Researcher: The target is the DUF7683 domain-containing protein from Pleionea mediterranea, and the binder is a nanobody. Both chains are numbered sequentially from their first residue, not by an antibody scheme.

Target sequence: MIDMEFKVRRYISEFSEETDELIAEYDLGSFELKEFQIEFGEPNSESPMFDCYPIKECNVEFLAKYLEKEPEWDFVHKAYFLEAHAI

Starting nanobody: QVQLQESGGGLVQAGGSLRLSCAVSGSGFVFLYVDWYRQAPGKQRELVASLTGLGSTYYADSVKGRFTITRDNAKNTVYLQMNSLKPEDTAVYYCHAEIRYRGNLFIAEDYWGQGTQVTVSS

Backbone model:
């Protein structure tokens, strides 16, 4: 319940590996802090995961459960990060 | 190293307008967010407006319809146009940015400006 007192946007950022430009963003439809801490290897159980976390191909199946619109994943030409921003 | 410098604050009568600027120095980065926050005396800092790296905007309910956030990429500057100012808009206004560095997108940083005072007299 770390986020109950603060509104936080949770989303995936998509960058081009060729240009390092931001291409797209994909909002999470839901978020489960404990499940995400485990999935992304966050060692501090008190962390609200406000830092960025790189997304790897092995994370795709997990993330699909939380996305309304899934990226067309391309780990060869793109980089993806789990992001948080106060709103 | 990225630095943010606000300007454009000052004293203005209620009903007036001001345009705040946030000049961003440095190179080799992209924005994920640029925000304006404000802090009035005795109050907590609050989010006023946000602009995402893709151009979407968000506004606090208290400023919707009166304030507009924009960005000039050629000048690396973000603006907050504040119209129909009220005494309750009196605060120090801070620019904040979330960035990623080109050449290593794993490096993420948040930067804050020093703040600019806005005072709205009745």
């Amino acid at each position: 319940m770390i986020d109950m007192e603060f509104k936080v946007r949770r989303y995936i950022s998509e960058f081009s590996e060729e240009t390092d430009e931001l291409i797209a963003e994909y909002d999470l439809g839901s978020f489960e802090l404990k499940e995400f801490q485990i999935e992304f290897g966050e060692p501090n159980s008190e962390s609200p995961m406000f830092d960025c976390y790189p997304i790897k191909e092995c994370n795709v199946e997990f993330l699909a459960k939380y996305l309304e619109k899934e990226p067309e994943w391309d780990f060869v030409h793109k980089a993806y990060f789990l992001e948080a921003h106060a709103i | 190293q990225v630095q943010l410098q606000e300007s454009g604050g000052g004293l203005v009568q209620a009903g007036g307008s001001l345009r705040l600027s946030c000049a961003v120095s440095g190179s080799g980065f992209v924005f994920l967010y640029v925000d304006w926050y404000r802090q009035a005396p005795g109050k907590q800092r609050e989010l006023v407006a946000s602009l995402t790296g893709l151009g979407s905007t968000y506004y606090a309910d208290s400023v919707k319809g009166r304030f507009t956030i924009t960005r000039d990429n050629a000048k690396n500057t973000v603006y907050l146009q504040m119209n129909s100012l009220k005494p309750e808009d009196t605060a120090v206004y801070y620019c904040h940015a979330e960035i990623r560095y080109r050449g290593n997108l794993f490096i993420a940083e948040d930067y804050w400006g020093q703040g600019t005072q806005v005072t709205v007299s009745s």

How does the starting design sit?

Modeller: All three of its loops meet the target, mostly on strands. In CDR1, Val30 and Leu32 rest on the target's Phe15, Leu32 also reaches Leu22, Tyr33 lies against Tyr11 and His85 and hydrogen-bonds to Arg9, and Asp35 hydrogen-bonds to His85. In CDR2, Leu54 covers Leu22 to Glu25, while Leu47 in the framework meets Ile87. In CDR3, Glu98 hydrogen-bonds to His85, Arg100 forms a salt bridge with Glu83, Arg102 and Gly103 hold the Thr19-Asp20 turn, and Leu105 and Phe106 share Phe81. These structures, and every effect discussed below, come from computation; no experiment has tested them.

Researcher: Start with Tyr33Gln/Leu105Tyr. Tyr33 has its Arg9 hydrogen bond and its contacts with Tyr11 and His85; Leu105 touches Phe15, Asp20 and Phe81. Does the mutant retain, exceed or fall short of the starting design's predicted binding?

Modeller: It falls short of it in the predictions, so the starting design remains the working design. Gln33 keeps His85 and hydrogen-bonds to the backbone of Ala86, but loses Arg9 and Tyr11. Tyr105 keeps its old neighbours, adds Ala79, and hydrogen-bonds to Asp20 and the backbone of Ser16. Asp35 loses its bond to His85. The new polar contacts apparently don't repay what is lost, though the pair can't be separated.

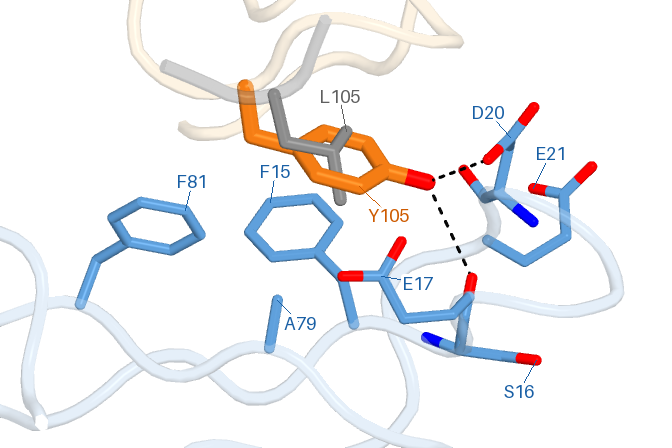
Leu105Tyr beside the target's Phe15, Asp20 and Phe81, with the old side chain in gray, the new one in orange and the target's residues in blue. Only one of the repeated predictions is pictured each time, with dashes for its possible hydrogen bonds; some don't hold up in repeat predictions, and the text doesn't count them.

Researcher: Next, Asp35Ser/Phe106Leu. Asp35 hydrogen-bonds to the target's His85, and Phe106 sits on Pro54 and Phe81. Favourable or unfavourable?

Modeller: Unfavourable, by prediction, and the working design is unchanged. Ser35 has no steady contact with the target. Leu106 still meets Pro54 and Phe81, but without an aromatic ring. Tyr58 gains a hydrogen bond to Arg9, which isn't enough to compensate. The lost bond to His85 is a plausible cause, but the change at 106 may contribute.

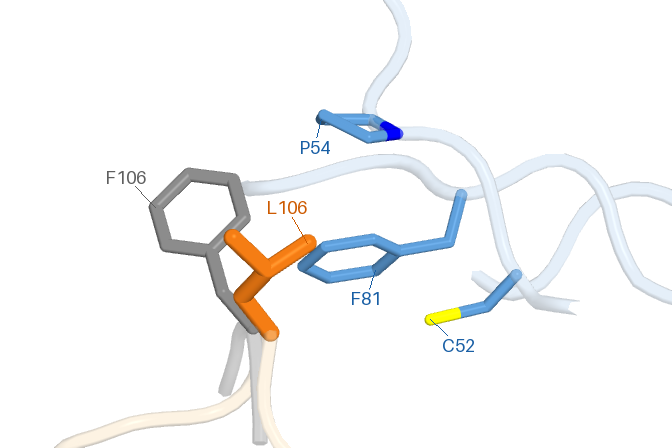
Phe106Leu beside the target's Cys52, Pro54 and Phe81.

Researcher: Now Leu32Trp/Tyr33Asp. Leu32 touches Phe15 and Leu22, and Tyr33 contacts Arg9, Tyr11 and His85. Is this an upgrade over the working design?

Modeller: No, it's a large predicted downgrade, and it is set aside. The model finds no placement it trusts, so there are no new contacts to describe. Aspartate lacks tyrosine's ring, which would leave Tyr11 and His85 poorly covered. Tryptophan is also much bulkier than leucine, so either substitution could be to blame.

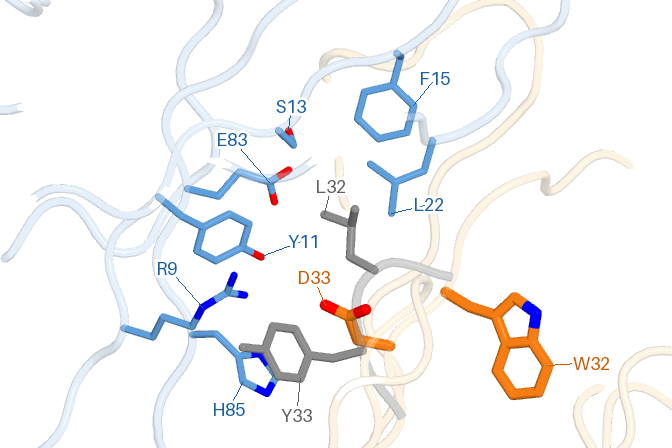
Leu32Trp and Tyr33Asp among the target's Arg9, Tyr11, Phe15, Leu22 and His85.

Researcher: Take Val30Leu/Tyr33Ser. Val30 rests on Phe15, and Tyr33 has the same three partners as before. If this mutant were made, would it lose grip on the target?

Modeller: Yes, its grip is predicted to loosen greatly, so the working design stands. Again the modelled position is too uncertain to read contacts from. Valine and leucine are both apolar, so the likelier problem is serine, which is small and has no ring to set against Tyr11 and His85. That remains an inference, since the two changes come together.

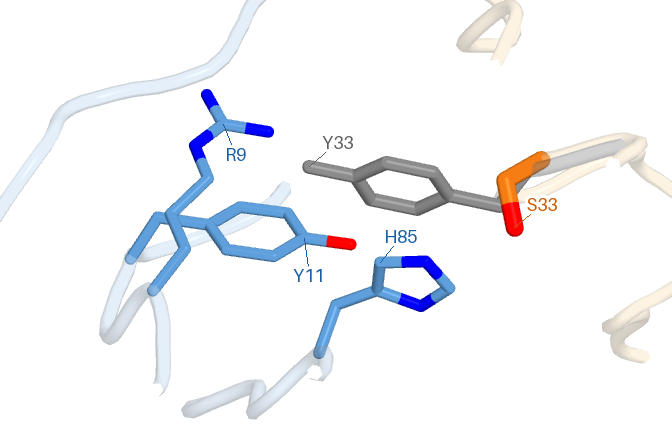
Tyr33Ser, laid onto the earlier design's pose, beside the target's Arg9, Tyr11 and His85.

Researcher: What about Leu32Ile/Arg100Ile? Leu32 covers Phe15 and Leu22. Arg100 lies on Phe15 and Cys52 and pairs its charge with Glu83. How does the mutant fare against the target compared with the working design?

Modeller: It fares much worse in the predictions and isn't kept. No reliable pose emerges. Isoleucine at 100 can't form a salt bridge, so Glu83 would lose its charged partner, probably a serious loss. Leu32Ile is a gentler change on paper, but nothing here shows it to be harmless.

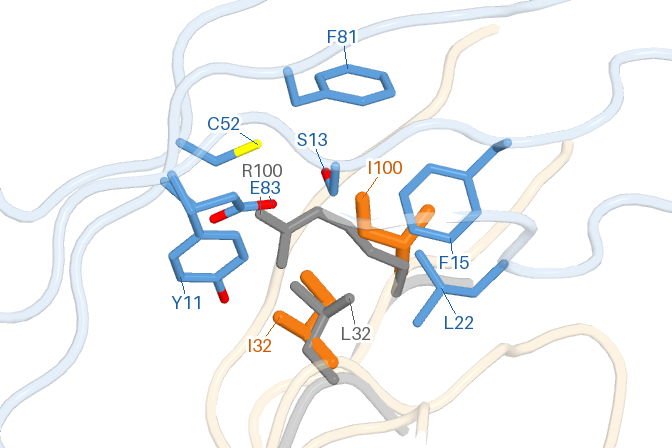
Leu32Ile and Arg100Ile among the target's Phe15, Leu22, Cys52 and Glu83.

Researcher: Consider Leu105Ala/Phe106Gly. Leu105 meets Phe15, Asp20 and Phe81, and Phe106 meets Pro54 and Phe81. Does this retain, exceed or fall short of the working design's binding?

Modeller: It is expected to fall short, and the working design carries on. Ala105 only grazes Phe81, and Gly106 has no more than faint contact with Cys52, Pro54 and Phe81. Arg100 shifts onto Phe81 but leaves Cys52. The simplest reading is that too much apolar surface disappears from this end of CDR3, with the two shares unknown.

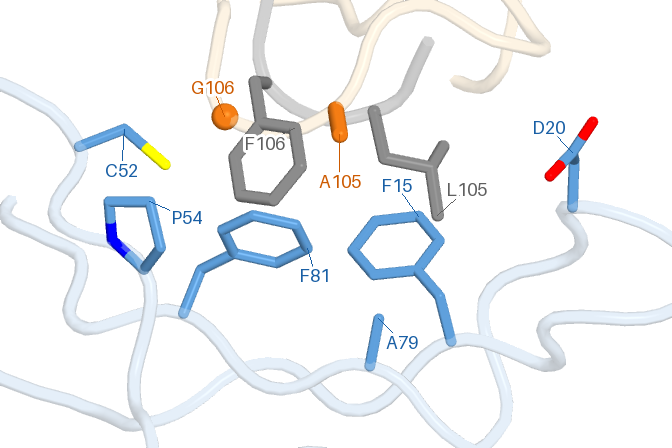
Leu105Ala and Phe106Gly beside the target's Phe15, Asp20, Pro54 and Phe81.

Researcher: Moving to CDR2: Gly53Ile/Tyr58His. Gly53 lightly touches Leu22, and Tyr58 lightly touches Arg9. Favourable or unfavourable for binding?

Modeller: Unfavourable, and strongly so in the predictions; the working design is untouched. The model can't place this mutant with confidence. The old contacts are slight, so they don't explain so large a drop, and the pair doesn't show which substitution matters more.

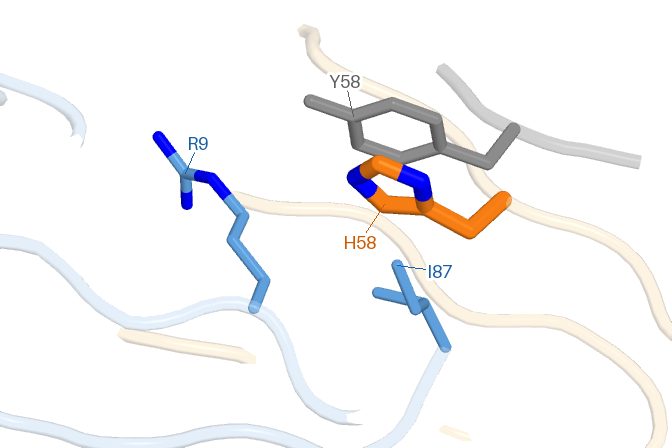
Tyr58His beside the target's Arg9 and Ile87.

Researcher: Here is a single substitution, Thr52Asn. Thr52 makes light contact with Arg9 and Glu25. Is it an upgrade over the working design?

Modeller: No, it's a predicted downgrade, so Thr52 stays. Asn52 actually gains a hydrogen bond to Glu25. The contacts therefore don't explain the result. What the mutant does show is that an added hydrogen bond need not mean stronger predicted binding.

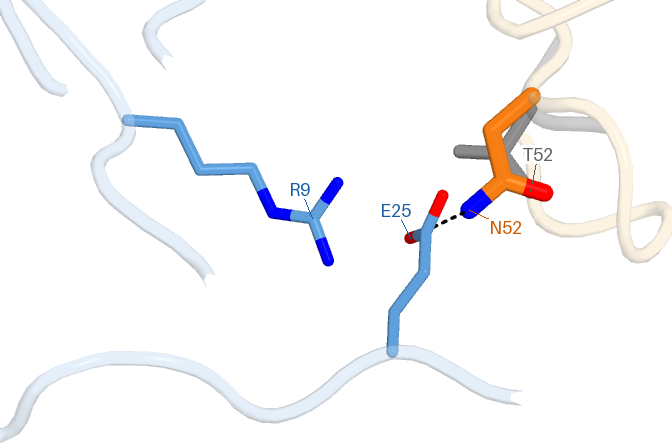
Thr52Asn beside the target's Arg9 and Glu25.

Researcher: Then Val34Met/Phe106Trp. Val34 has no steady contact with the target, and Phe106 lies on Pro54 and Phe81. Would this mutant lose grip on the target?

Modeller: No, its grip is predicted to tighten, and it becomes the working design. Trp106 concentrates on Phe81 and gives up steady contact with Pro54. Met34 still doesn't touch the target. Leu32 now reaches Glu83, while Glu98 loses its hydrogen bond to His85 and sits near Glu83, acid beside acid. Tryptophan's larger aromatic surface may suit Phe81, but Met34 could be helping from within the binder.

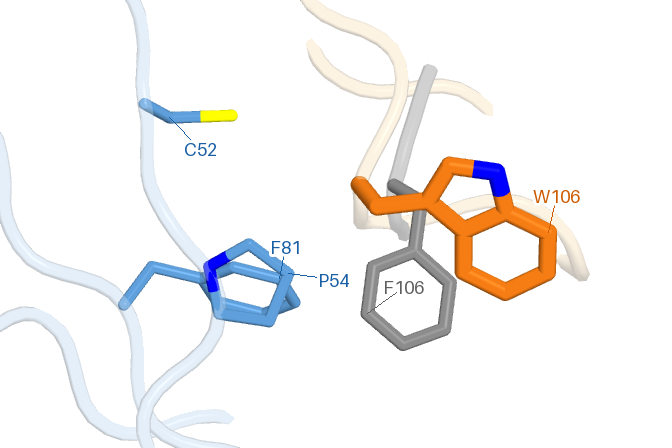
Phe106Trp beside the target's Cys52, Pro54 and Phe81.

Researcher: On that new background, try Asp35Gly/Tyr58Val. Asp35 hydrogen-bonds to His85, and Tyr58 now rests on Ile87. How does it fare compared with the working design?

Modeller: It fares far worse by prediction and is dropped. Neither Gly35 nor Val58 keeps a steady contact, and Leu32 loses Glu83 as well. Glycine has no side chain to bond with His85, and valine is smaller than tyrosine, so both substitutions plausibly cost something.

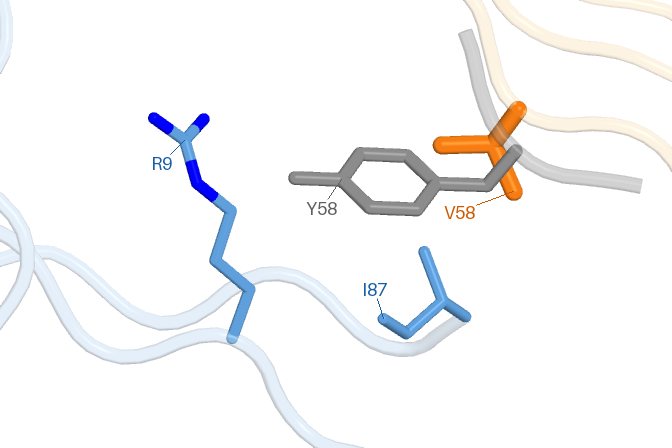
Tyr58Val beside the target's Arg9 and Ile87.

Researcher: Another change at 35: Asp35His/Ala108Tyr. Asp35 still has its His85 bond, and Ala108 just touches Cys52. Does the mutant retain, exceed or fall short of the working design's binding?

Modeller: It falls far short in the predictions, leaving the working design as it is. The modelled interface isn't dependable enough to give new contacts. The substitution takes away the acid facing His85, which may hurt, but tyrosine is also far larger than alanine, and the two effects can't be told apart.

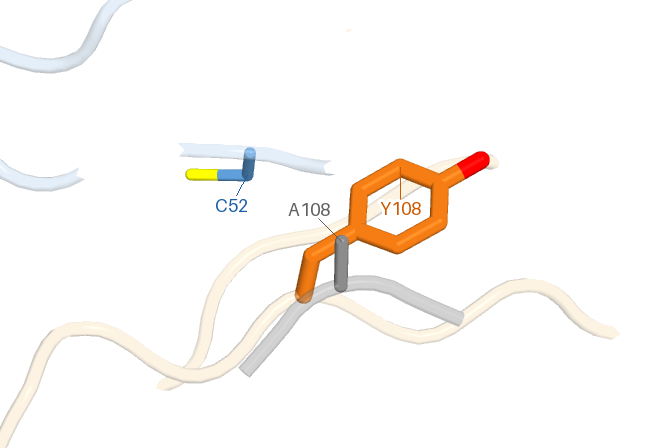
Ala108Tyr beside the target's Cys52.

Researcher: How about Val30Gln/Leu54Arg? Val30 lightly contacts Phe15, Asp20 and Glu21, while Leu54 covers Leu22, Ile23, Ala24 and Glu25. Favourable or unfavourable?

Modeller: Unfavourable, with a large predicted loss, so both old residues remain. No pose can be trusted here. Both substitutions put polar groups where apolar side chains sit, and Leu54's neighbours are mostly apolar, so a charged arginine is probably a poor match despite Glu25 nearby.

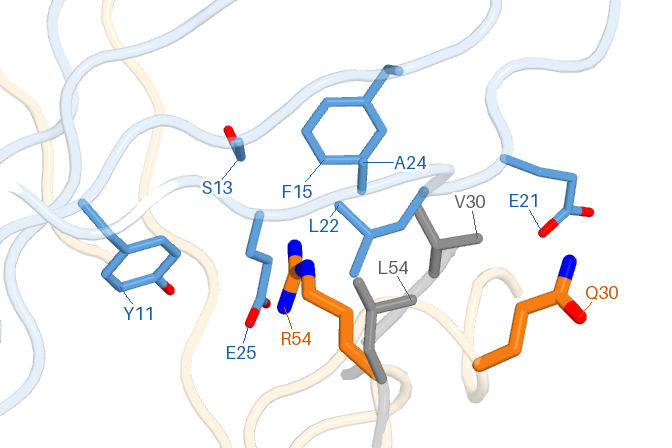
Val30Gln and Leu54Arg, laid onto the earlier design's pose, among the target's Phe15, Glu21, Leu22, Ala24 and Glu25.

Researcher: Now Glu98Lys alone. In the working design, Glu98 sits close to the target's Glu83, with the same charge. Is the substitution an upgrade?

Modeller: Yes, it's a predicted upgrade, and Lys98 is carried forward. The lysine has only a faint contact with Phe50, while Arg100 gains Phe81. The benefit probably comes less from a new contact than from removing a negative charge that faces another. As this is a single substitution, the credit is clear.

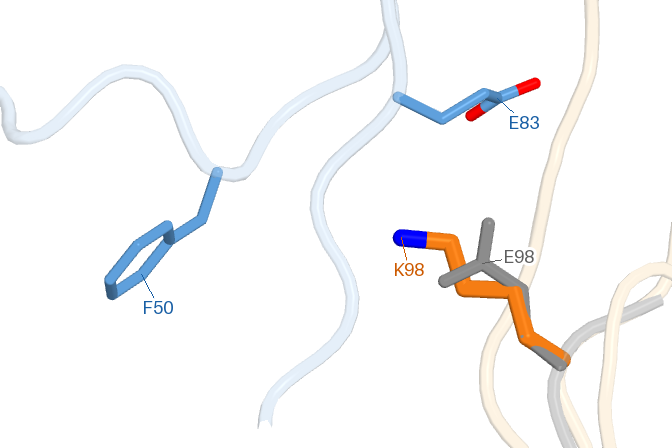
Glu98Lys beside the target's Phe50 and Glu83.

Researcher: Next, Phe31Ser/Thr52Val. Phe31 brushes Leu22, and Thr52 lightly touches Arg9, Glu25 and His85. If it were made, would it lose grip?

Modeller: Yes, its grip is predicted to loosen severely, and the working design holds. The model is unsure where this mutant sits. Such light contacts don't account for the size of the loss. Serine is smaller and more polar than phenylalanine, which may matter beside Leu22, but the share due to Val52 is unknown.

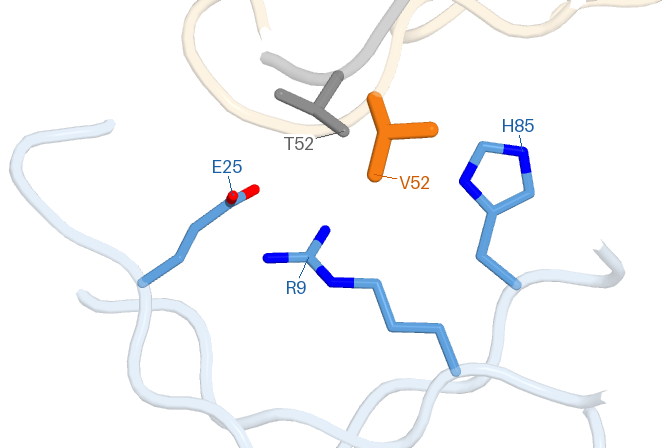
Thr52Val beside the target's Arg9, Glu25 and His85.

Researcher: Consider Leu32Lys/Arg100Phe, which moves the positive charge from 100 to 32. Leu32 touches Phe15 and Glu83; Arg100 touches Phe15, Cys52 and Phe81 and forms the salt bridge with Glu83. How does it fare?

Modeller: It fares far worse in the predictions, so neither change is adopted. Lys32 does form a salt bridge with Glu83, but it leaves Phe15. Phe100 keeps only Phe15. A salt bridge made from 32 evidently doesn't make up for the rest, perhaps because the apolar contact at 32 is lost.

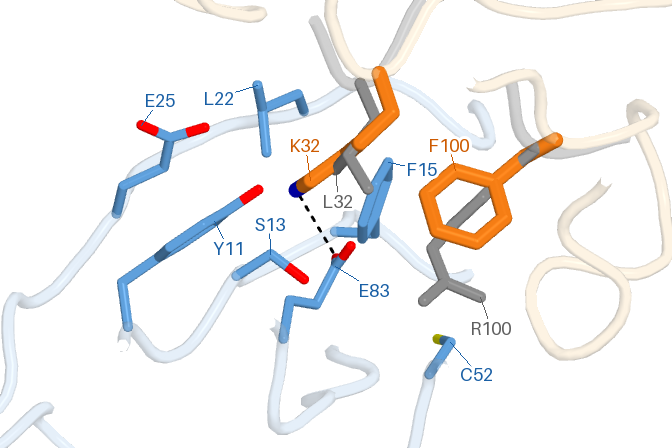
Leu32Lys and Arg100Phe among the target's Phe15, Leu22, Cys52 and Glu83.

Researcher: Then Lys98Trp/Leu105Met. Lys98 barely reaches Phe50, and Leu105 sits on Phe15, Asp20 and Phe81. Does it retain, exceed or fall short of the working design's binding?

Modeller: It is predicted to fall far short, and the working design keeps Lys98 and Leu105. No trustworthy arrangement comes out of the model. Tryptophan is bulky and gives up lysine's positive charge in an acidic neighbourhood, which may be the problem, but the methionine can't be cleared.

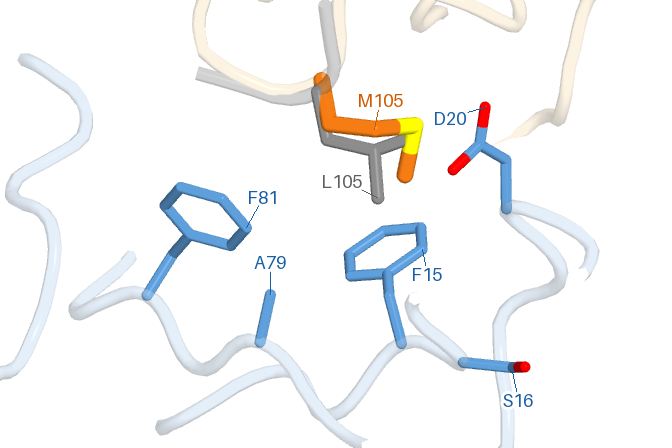
Leu105Met beside the target's Phe15, Asp20 and Phe81.

Researcher: And Ser50Pro/Arg100Lys? Ser50 lightly touches His85, Ala86 and Ile87, and Arg100 has the contacts just described. Favourable or unfavourable?

Modeller: Favourable, by prediction, and it becomes the working design. Pro50 rests firmly on Ile87, and Leu47 adds Ala86. Lys100 gives up Cys52 but keeps Phe15, Phe81 and the salt bridge with Glu83. An apolar proline plausibly suits Ile87, and lysine preserves the needed charge, though the gain can't be divided between them.

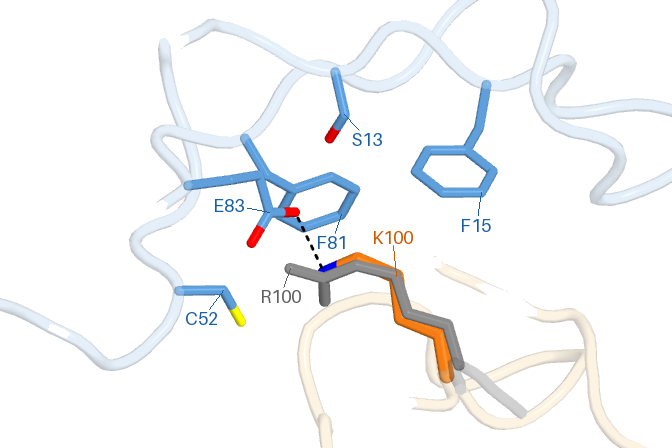
Arg100Lys beside the target's Phe15, Cys52, Phe81 and Glu83.

Researcher: Which design is the overall best?

Modeller: That last mutant. It carries Val34Met, Ser50Pro, Glu98Lys, Arg100Lys and Phe106Trp, and is predicted to bind far better than the starting design, with a confidently modelled interface.

Final design: QVQLQESGGGLVQAGGSLRLSCAVSGSGFVFLYMDWYRQAPGKQRELVAPLTGLGSTYYADSVKGRFTITRDNAKNTVYLQMNSLKPEDTAVYYCHAKIKYRGNLWIAEDYWGQGTQVTVSS

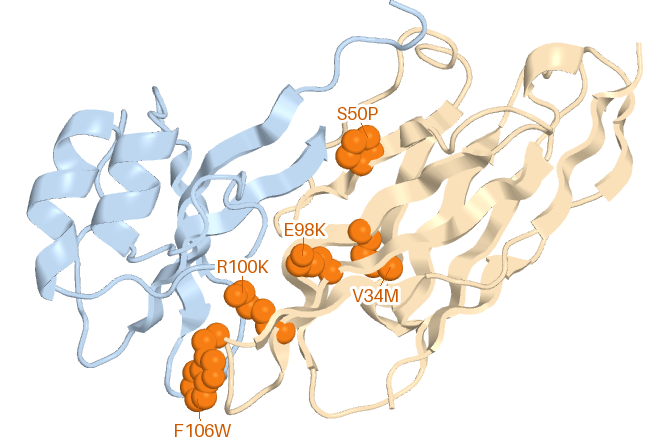
The whole final complex, with the target in pale blue, the binder in pale orange and the side chains that differ from the start as orange spheres.

Researcher: So what does this target want from a binder?

Modeller: The predictions favour an apolar core edged with positive charge. Leu32 and Leu105 cover Phe15, Leu54 covers Leu22 and Ala24, and Leu47 and Pro50 cover Ala86 and Ile87. Every replacement tried at 32, 105 or 54 loses, though always alongside another substitution. Position 106 seems to prefer a large aromatic, with the same caveat.

Position 100 needs a positive charge for Glu83: lysine serves, while isoleucine and phenylalanine appear in losing pairs. Arg102, never varied, hydrogen-bonds to the backbone of Thr19 and forms a salt bridge with Glu21. Tyr33 and Asp35 both engage His85, and no substitute for either does well, again only in pairs. Thr52 is best left alone, since asparagine loses there by itself.

The thing to avoid most clearly is an acid at 98, close to Glu83. The predictions also advise against charge at 32 or 54, against trimming 105 and 106 together, and against trusting a new hydrogen bond to make up for lost contacts.